A protein surface that mixes charged side chains, nonpolar patches and loop backbone poses an awkward chemical problem. Covering the nonpolar parts is favorable, but every polar group buried along with them loses water and needs a new partner. Such a site on human HMCES, the abasic site processing protein, was the target for a 122-residue nanobody. All structures and binding changes described here were predicted by computation, and none was observed in an experiment.

Target sequence: CGRTSCHLPRDVLTRACAYQDRRGQQRLPEWRDPDKYCPSYNKSPQSNSPVLLSRLHFEKDADSSERIIAPMRWGLVPSWFKESDPSKLQFNTTNCRSDTVMEKRSFKVPLGKGRRCVVLADGFYEWQRCQGTNQRQPYFIYFPQIKTEKSGSIGAADSPENWEKVWDNWRLLTMAGIFDCWEPPEGGDVLYSYTIITVDSCKGLSDIHHRMPAILDGEEAVSKWLDFGEVSTQEALKLIHPTENITFHAVSSVVNNSRNNTPECLAPV

Starting nanobody: EVQLVESGGRLVRTGGSLRLSCAASGLTFSSYAMGWFRQAPGKEREVVAAISRSGGSTWHADFVKGRFTISRDNAKNTVYLQMNSLKPEDTAVYYCAADWGYHLTEDAYDYWGQGTQVTVSS

Residues are numbered sequentially along each chain, without an antibody numbering scheme. Every substitution was made in the binding loops of the nanobody (CDR1, CDR2 and CDR3), and each variant was built on the running best.

## Variant 1: Positions 99, 100 and 106

Asp99Ser, Trp100Phe and Glu106Pro removed two acids from CDR3 and shrank an aromatic ring. The starting nanobody could not be placed reliably on the target, so the old residues had no known contacts. This variant's predicted engagement with the target faded. Its placement was also uncertain, leaving no structural explanation.

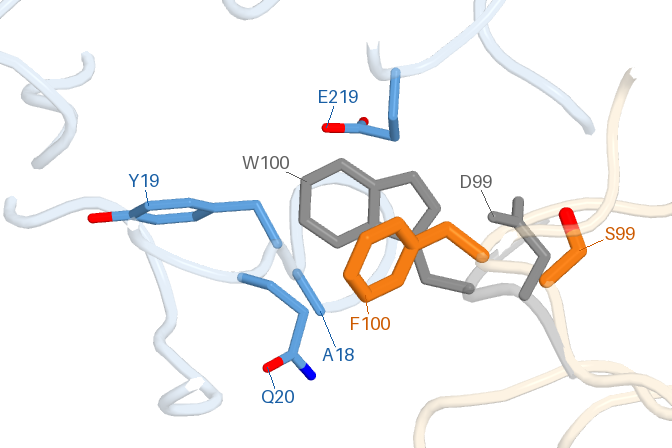
Trp100Phe and Asp99Ser near target Ala18, Tyr19, Gln20 and Glu219, with the old binder laid onto the new pose, old side chains gray, new ones orange and target residues blue. In every panel, a dashed line is a polar contact in that particular model; the text follows the consensus of the predictions, so the two can differ.

## Variant 2: Position 103

His103Tyr exchanged a CDR3 imidazole, whose partners were unknown, for a larger phenol. When it was introduced, the modelled complex was weaker. No dependable geometry emerged to show why, and the starting design was kept.

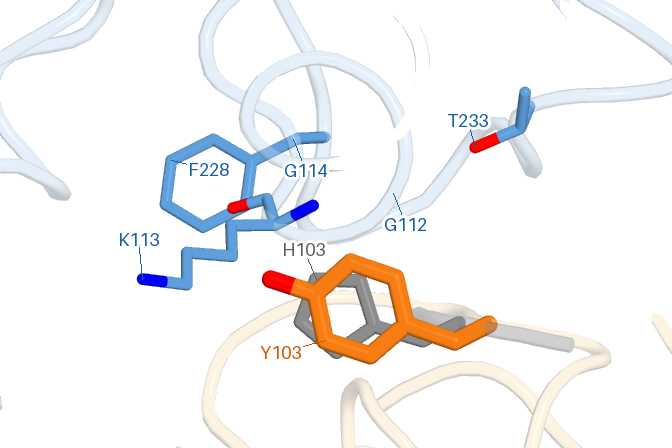
His103Tyr beside target Gly112, Lys113, Gly114, Phe228 and Thr233.

## Variant 3: Positions 57, 99 and 100

Ser57Thr added a methyl group in CDR2 and came with Asp99Ser and Trp100Phe, again at positions without known contacts. Predicted binding moved downward, and the pose stayed unresolved. The pair shared with variant 1 may have been unfavorable, but it was never tested by itself.

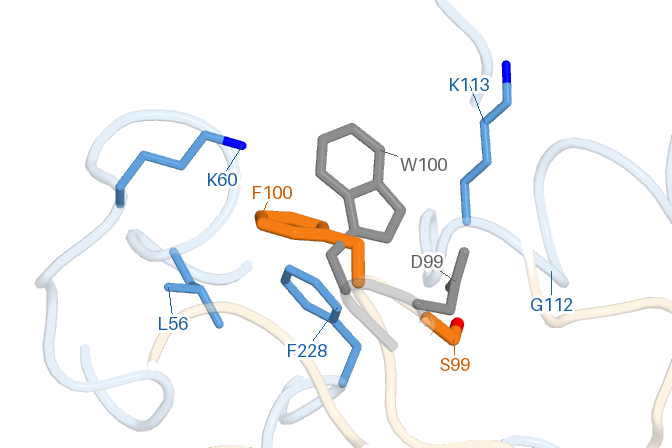
Trp100Phe and Asp99Ser near target Leu56, Lys60 and Phe228, with the old binder laid onto the new pose.

## Variant 4: Positions 101 and 105

Gly101Ala and Thr105Asp added a methyl group and a negative charge to CDR3, where neither old residue had an assignable partner. The complex was predicted to be tighter than with the running best.

The nanobody now took a well-defined pose. Its Ala101 rested against target Phe228, while its Asp105 only grazed target Lys108 and Gln234. Alanine offers a small nonpolar surface and restricts the backbone more than glycine, which may have settled the loop, although the two substitutions were not separated. Both were carried forward.

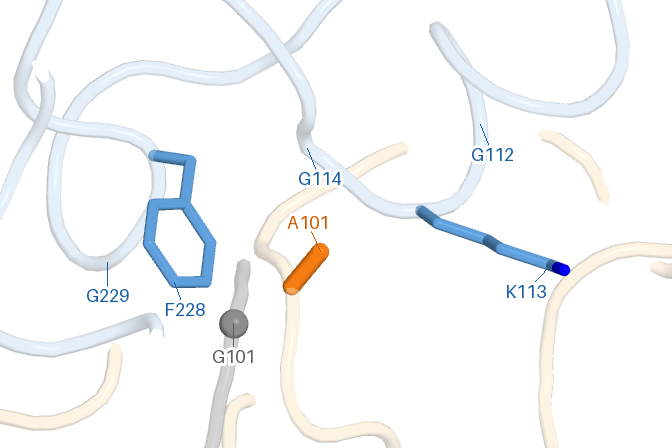
Gly101Ala beside target Gly112, Lys113, Gly114, Phe228 and Gly229.

## Variant 5: Positions 101, 103 and 105

Ala101Gly and Asp105Thr restored the starting residues, and His103Ser shortened a side chain that had brushed target Gly112, Thr233 and Gln234. The alanine had leaned on target Phe228, and the aspartate had skimmed Lys108 and Gln234. There was reason to expect weaker binding, though with some doubt.

Binder Gly101 and Thr105 made only glancing contacts. Binder Ser103 and Ala108 settled against target Gly112, and binder Asp107 formed a salt bridge with target Lys108. However, binder Ser31, Ser54 and Tyr102 lost hydrogen bonds to target Lys60, Glu230 and Phe228, respectively. Losses across all three loops plausibly outweighed the local gains, and variant 4 remained the running best.

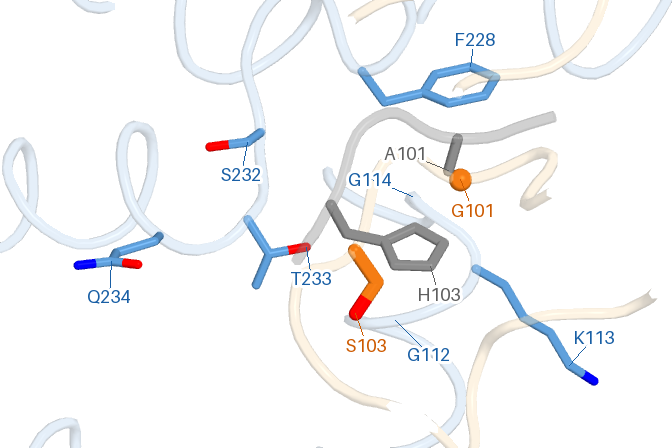
Ala101Gly and His103Ser beside target Gly112, Phe228, Thr233 and Gln234.

## Variant 6: Positions 31, 53 and 102

Ser31Gln, Arg53Phe and Tyr102Ser altered one residue in each loop. The serine had hydrogen-bonded to the backbone of target Lys60, and the arginine had lain against target Leu56 and Gly229. The tyrosine had covered target Glu230, Val231 and Ser232 while pairing its backbone with those of Phe228 and Thr233.

With these substitutions in place, computed binding was far weaker than for the running best, and no trustworthy pose remained. Disturbing several anchors together probably explained the loss, but their shares could not be told apart.

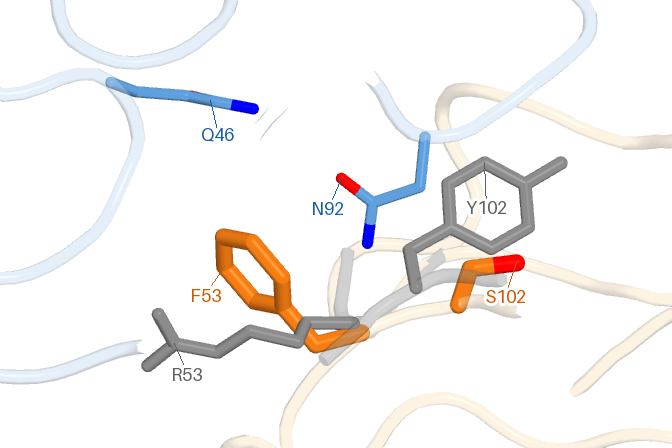
Tyr102Ser and Arg53Phe near target Gln46 and Asn92, with the old binder laid onto the new pose.

## Variant 7: Positions 100, 101 and 105

Trp100Phe accompanied the reversions Ala101Gly and Asp105Thr. On the target, the tryptophan had spanned Leu56, Lys60 and Phe228, the alanine had met Phe228, and the aspartate had grazed Lys108 and Gln234. The variant's engagement was predicted to fade.

Binder Phe100 kept close contact only with target Lys60, while binder Gly101 and Thr105 scarcely reached the surface. Binder His103 gained contact with target Lys113, but binder Tyr102 and Leu104 lost backbone hydrogen bonds to target Thr233 and Gln234. Thinner packing around target Phe228 may have loosened the rest of CDR3. The substitutions were dropped.

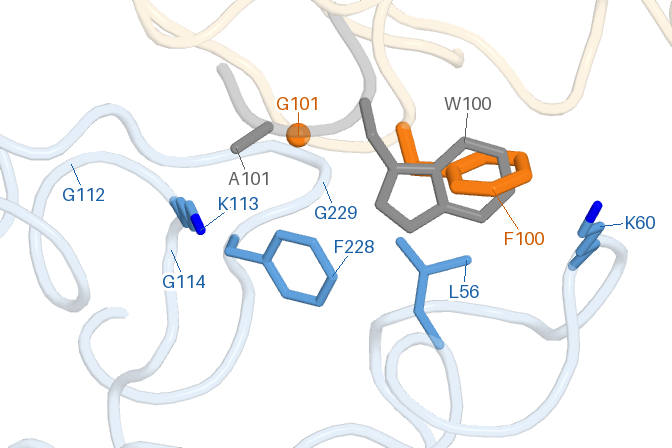
Trp100Phe and Ala101Gly beside target Leu56, Lys60, Lys113 and Phe228.

## Variant 8: Positions 99, 101 and 105

Asp99Asn replaced an acid that had only skimmed target Gly112. It came with Ala101Gly and Asp105Thr, at the positions facing target Phe228 and the Lys108 and Gln234 pair. When these were introduced, the modelled complex was tighter.

Binder Asn99 hydrogen-bonded to the backbone of target Gly112, and binder Ala108 closed onto the same glycine. Binder Gly101 and Thr105 made faint contacts, and binder Ser57 lost its hydrogen bond to the backbone of target Glu230.

This new running best differed from the start only by Asp99Asn, which isolated that substitution's predicted benefit. The likely reason was that an amide can donate a hydrogen bond to a backbone carbonyl, whereas a charged carboxylate cannot and is costlier to bury.

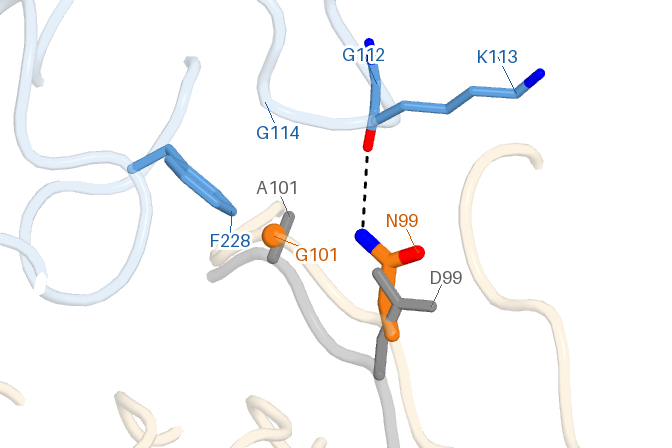
Ala101Gly and Asp99Asn beside target Gly112, Lys113, Gly114 and Phe228.

## Variant 9: Positions 56, 101, 107 and 108

Gly56Arg, Gly101Tyr, Asp107Arg and Ala108Leu all added bulk. The first three old residues had lightly touched target Glu230, Phe228 and Lys108, respectively, and the alanine had sat against target Gly112. Predicted binding moved sharply downward.

The nanobody could no longer be placed with confidence. Crowding at binder positions 101 and 108 was a possible cause, as was a positive charge facing target Lys108.

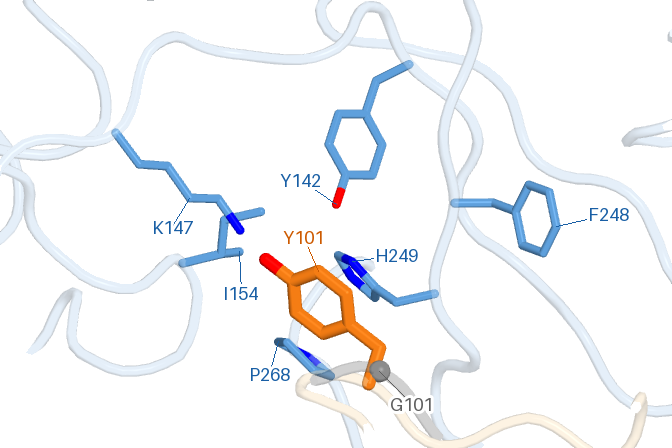
Gly101Tyr near target Tyr142, Lys147, Ile154 and Phe248, with the old binder laid onto the new pose.

## Variant 10: Positions 56, 100 and 103 to 105

This variant combined Gly56Lys, Trp100Gln, His103Met, Leu104Gln and Thr105His. On the target, the tryptophan had covered Leu56, Lys60 and Phe228, and the histidine had contacted Gly112 and hydrogen-bonded to Thr233. The leucine had held target Gln234 through packing and a backbone hydrogen bond, while the glycine and threonine had merely brushed Glu230 and Gln234.

The complex was predicted to be far looser than with the running best, and its geometry became uncertain. Trading two nonpolar side chains for glutamines may have cost packing, but five simultaneous changes allowed no firm attribution. Variant 8 was retained.

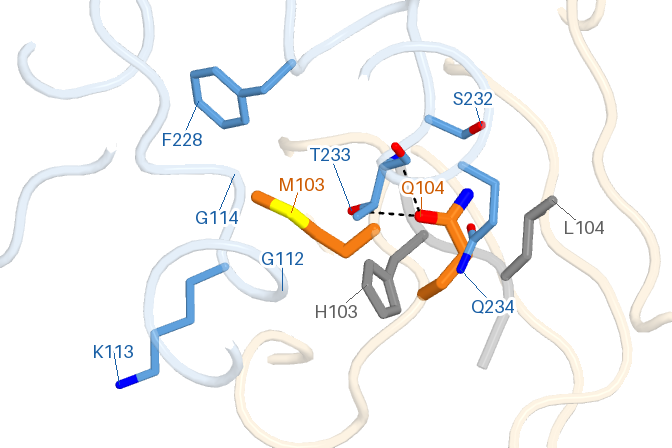
His103Met and Leu104Gln beside target Gly112, Ser232, Thr233 and Gln234.

## Variant 11: Positions 30, 32, 100, 101 and 105

Ser30Asn and Tyr32Phe changed CDR1 residues that had no lasting target contact. Trp100Tyr replaced the ring lying across target Leu56, Lys60 and Phe228, while Gly101Ala and Thr105Asp changed residues that had grazed target Phe228 and Gln234. There was reason to expect much stronger binding.

Binder Tyr100 lay against target Phe228, and binder Ala101 fitted against both Phe228 and Lys113 of the target. Binder Asn30 brushed target Asp61, binder Asp105 brushed target Met102 and Gln234, and binder Phe32 found no steady partner. Binder His103 lost its hydrogen bond to target Thr233.

The alanine and aspartate pair had also helped in variant 4, so it plausibly complemented binder Asn99 here. Still, the contacts did not explain the size of the gain. All five substitutions were carried forward.

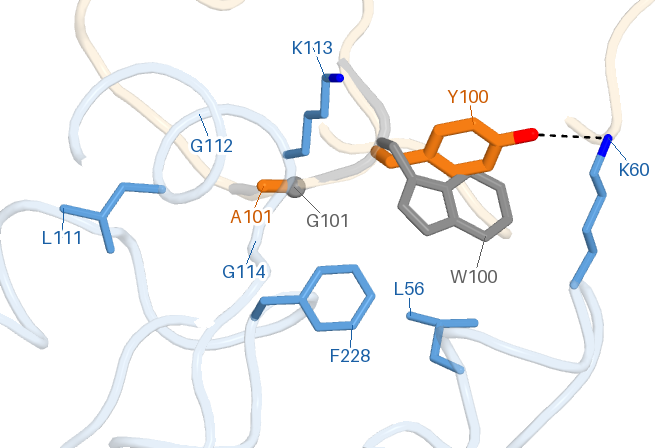
Trp100Tyr and Gly101Ala beside target Leu56, Lys60, Lys113 and Phe228.

## Variant 12: Position 110

Asp110Glu lengthened a CDR3 acid that had no persistent target contact. With it in place, computed binding was about the same as for the running best. The glutamate also stayed clear of the target and preserved the charge, which probably explained the indifference. It was not kept.

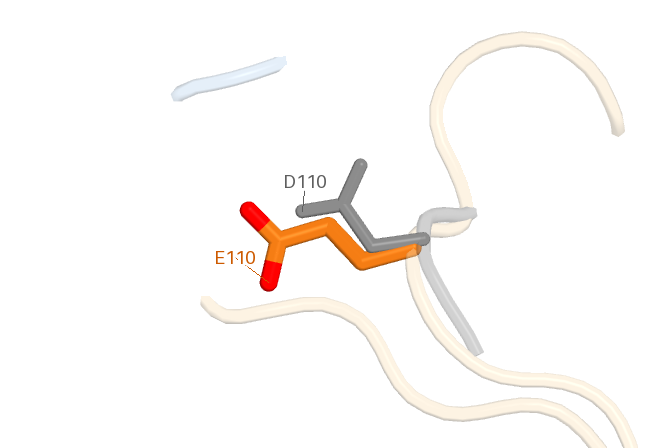
Asp110Glu, with no target residue close enough to be drawn.

## Variant 13: Positions 31 and 101

Ser31Tyr replaced the serine bonded to the backbone of target Lys60, and Ala101Gln replaced the alanine nestled against target Lys113 and Phe228. The variant's predicted engagement fell away steeply, and no reliable pose was found. Either position may have lacked room: every variant with a large residue at one of them fared poorly, though always alongside other changes.

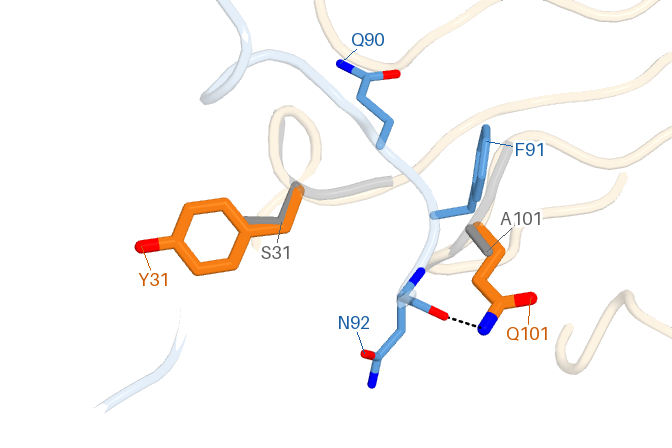
Ala101Gln and Ser31Tyr near target Gln90, Phe91 and Asn92, with the old binder laid onto the new pose.

## Variant 14: Positions 32 and 33

Phe32Tyr restored a hydroxyl and Ala33Gly removed a methyl group, both at CDR1 positions without steady target contact. When they were introduced, the modelled complex was essentially no different. Neither new residue engaged the target, and neither was kept. The result suggested that binder Phe32 had contributed little to variant 11.

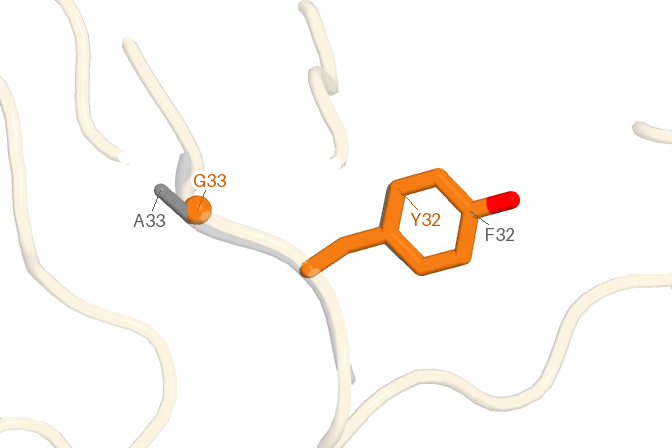
Phe32Tyr and Ala33Gly, with no target residue close enough to be drawn.

## The design and its site

Variant 11 was the overall best, with a confidently modelled interface and far stronger predicted binding than the start. It carried Ser30Asn, Tyr32Phe, Asp99Asn, Trp100Tyr, Gly101Ala and Thr105Asp.

Final nanobody: EVQLVESGGRLVRTGGSLRLSCAASGLTFNSFAMGWFRQAPGKEREVVAAISRSGGSTWHADFVKGRFTISRDNAKNTVYLQMNSLKPEDTAVYYCAANYAYHLDEDAYDYWGQGTQVTVSS

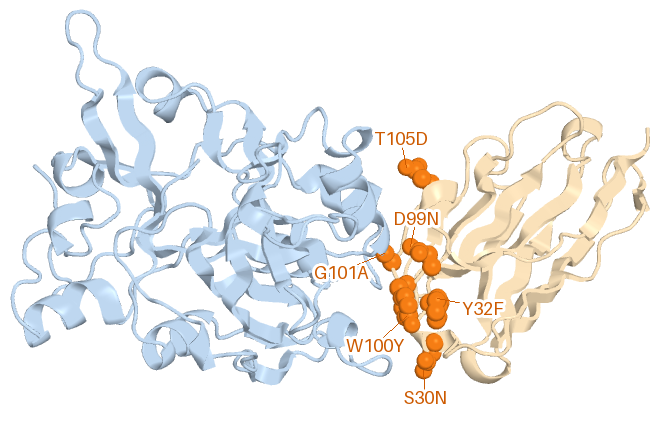
The whole final complex, with the target pale blue, the binder pale orange and side chains that differ from the start as orange spheres.

The predictions favored a CDR3 that met both the target stretch around Gly112 and the one from Phe228 to Gln234. The clearest preference was for a neutral hydrogen-bond donor, asparagine, at binder position 99, facing the backbone of target Gly112. Target Phe228 was best served by tyrosine or tryptophan at binder position 100 and a small residue at 101, with alanine favored in the company of binder Asp105. Binder Tyr102, His103 and Leu104 supplied ring and aliphatic surfaces along target residues 230 to 234, with backbone hydrogen bonds from the tyrosine and leucine. The binder's acidic Asp107 paired with target Lys108, and its small Ala108 fitted against target Gly112.

In the other loops, the favored design used small hydroxyl side chains: binder Ser31 for the backbone of target Lys60, and binder Ser52 and Ser54 for target Glu230. The long binder Arg53 reached target Leu56, Ala62 and Gly229.

Conservative changes at binder positions 32, 33 and 110 made little predicted difference. Although the evidence came from combined substitutions, the predictions argued against bulk at positions 31, 101 and 108, a positive charge at 56 or 107, and loss of the aromatic rings at 100 and 102.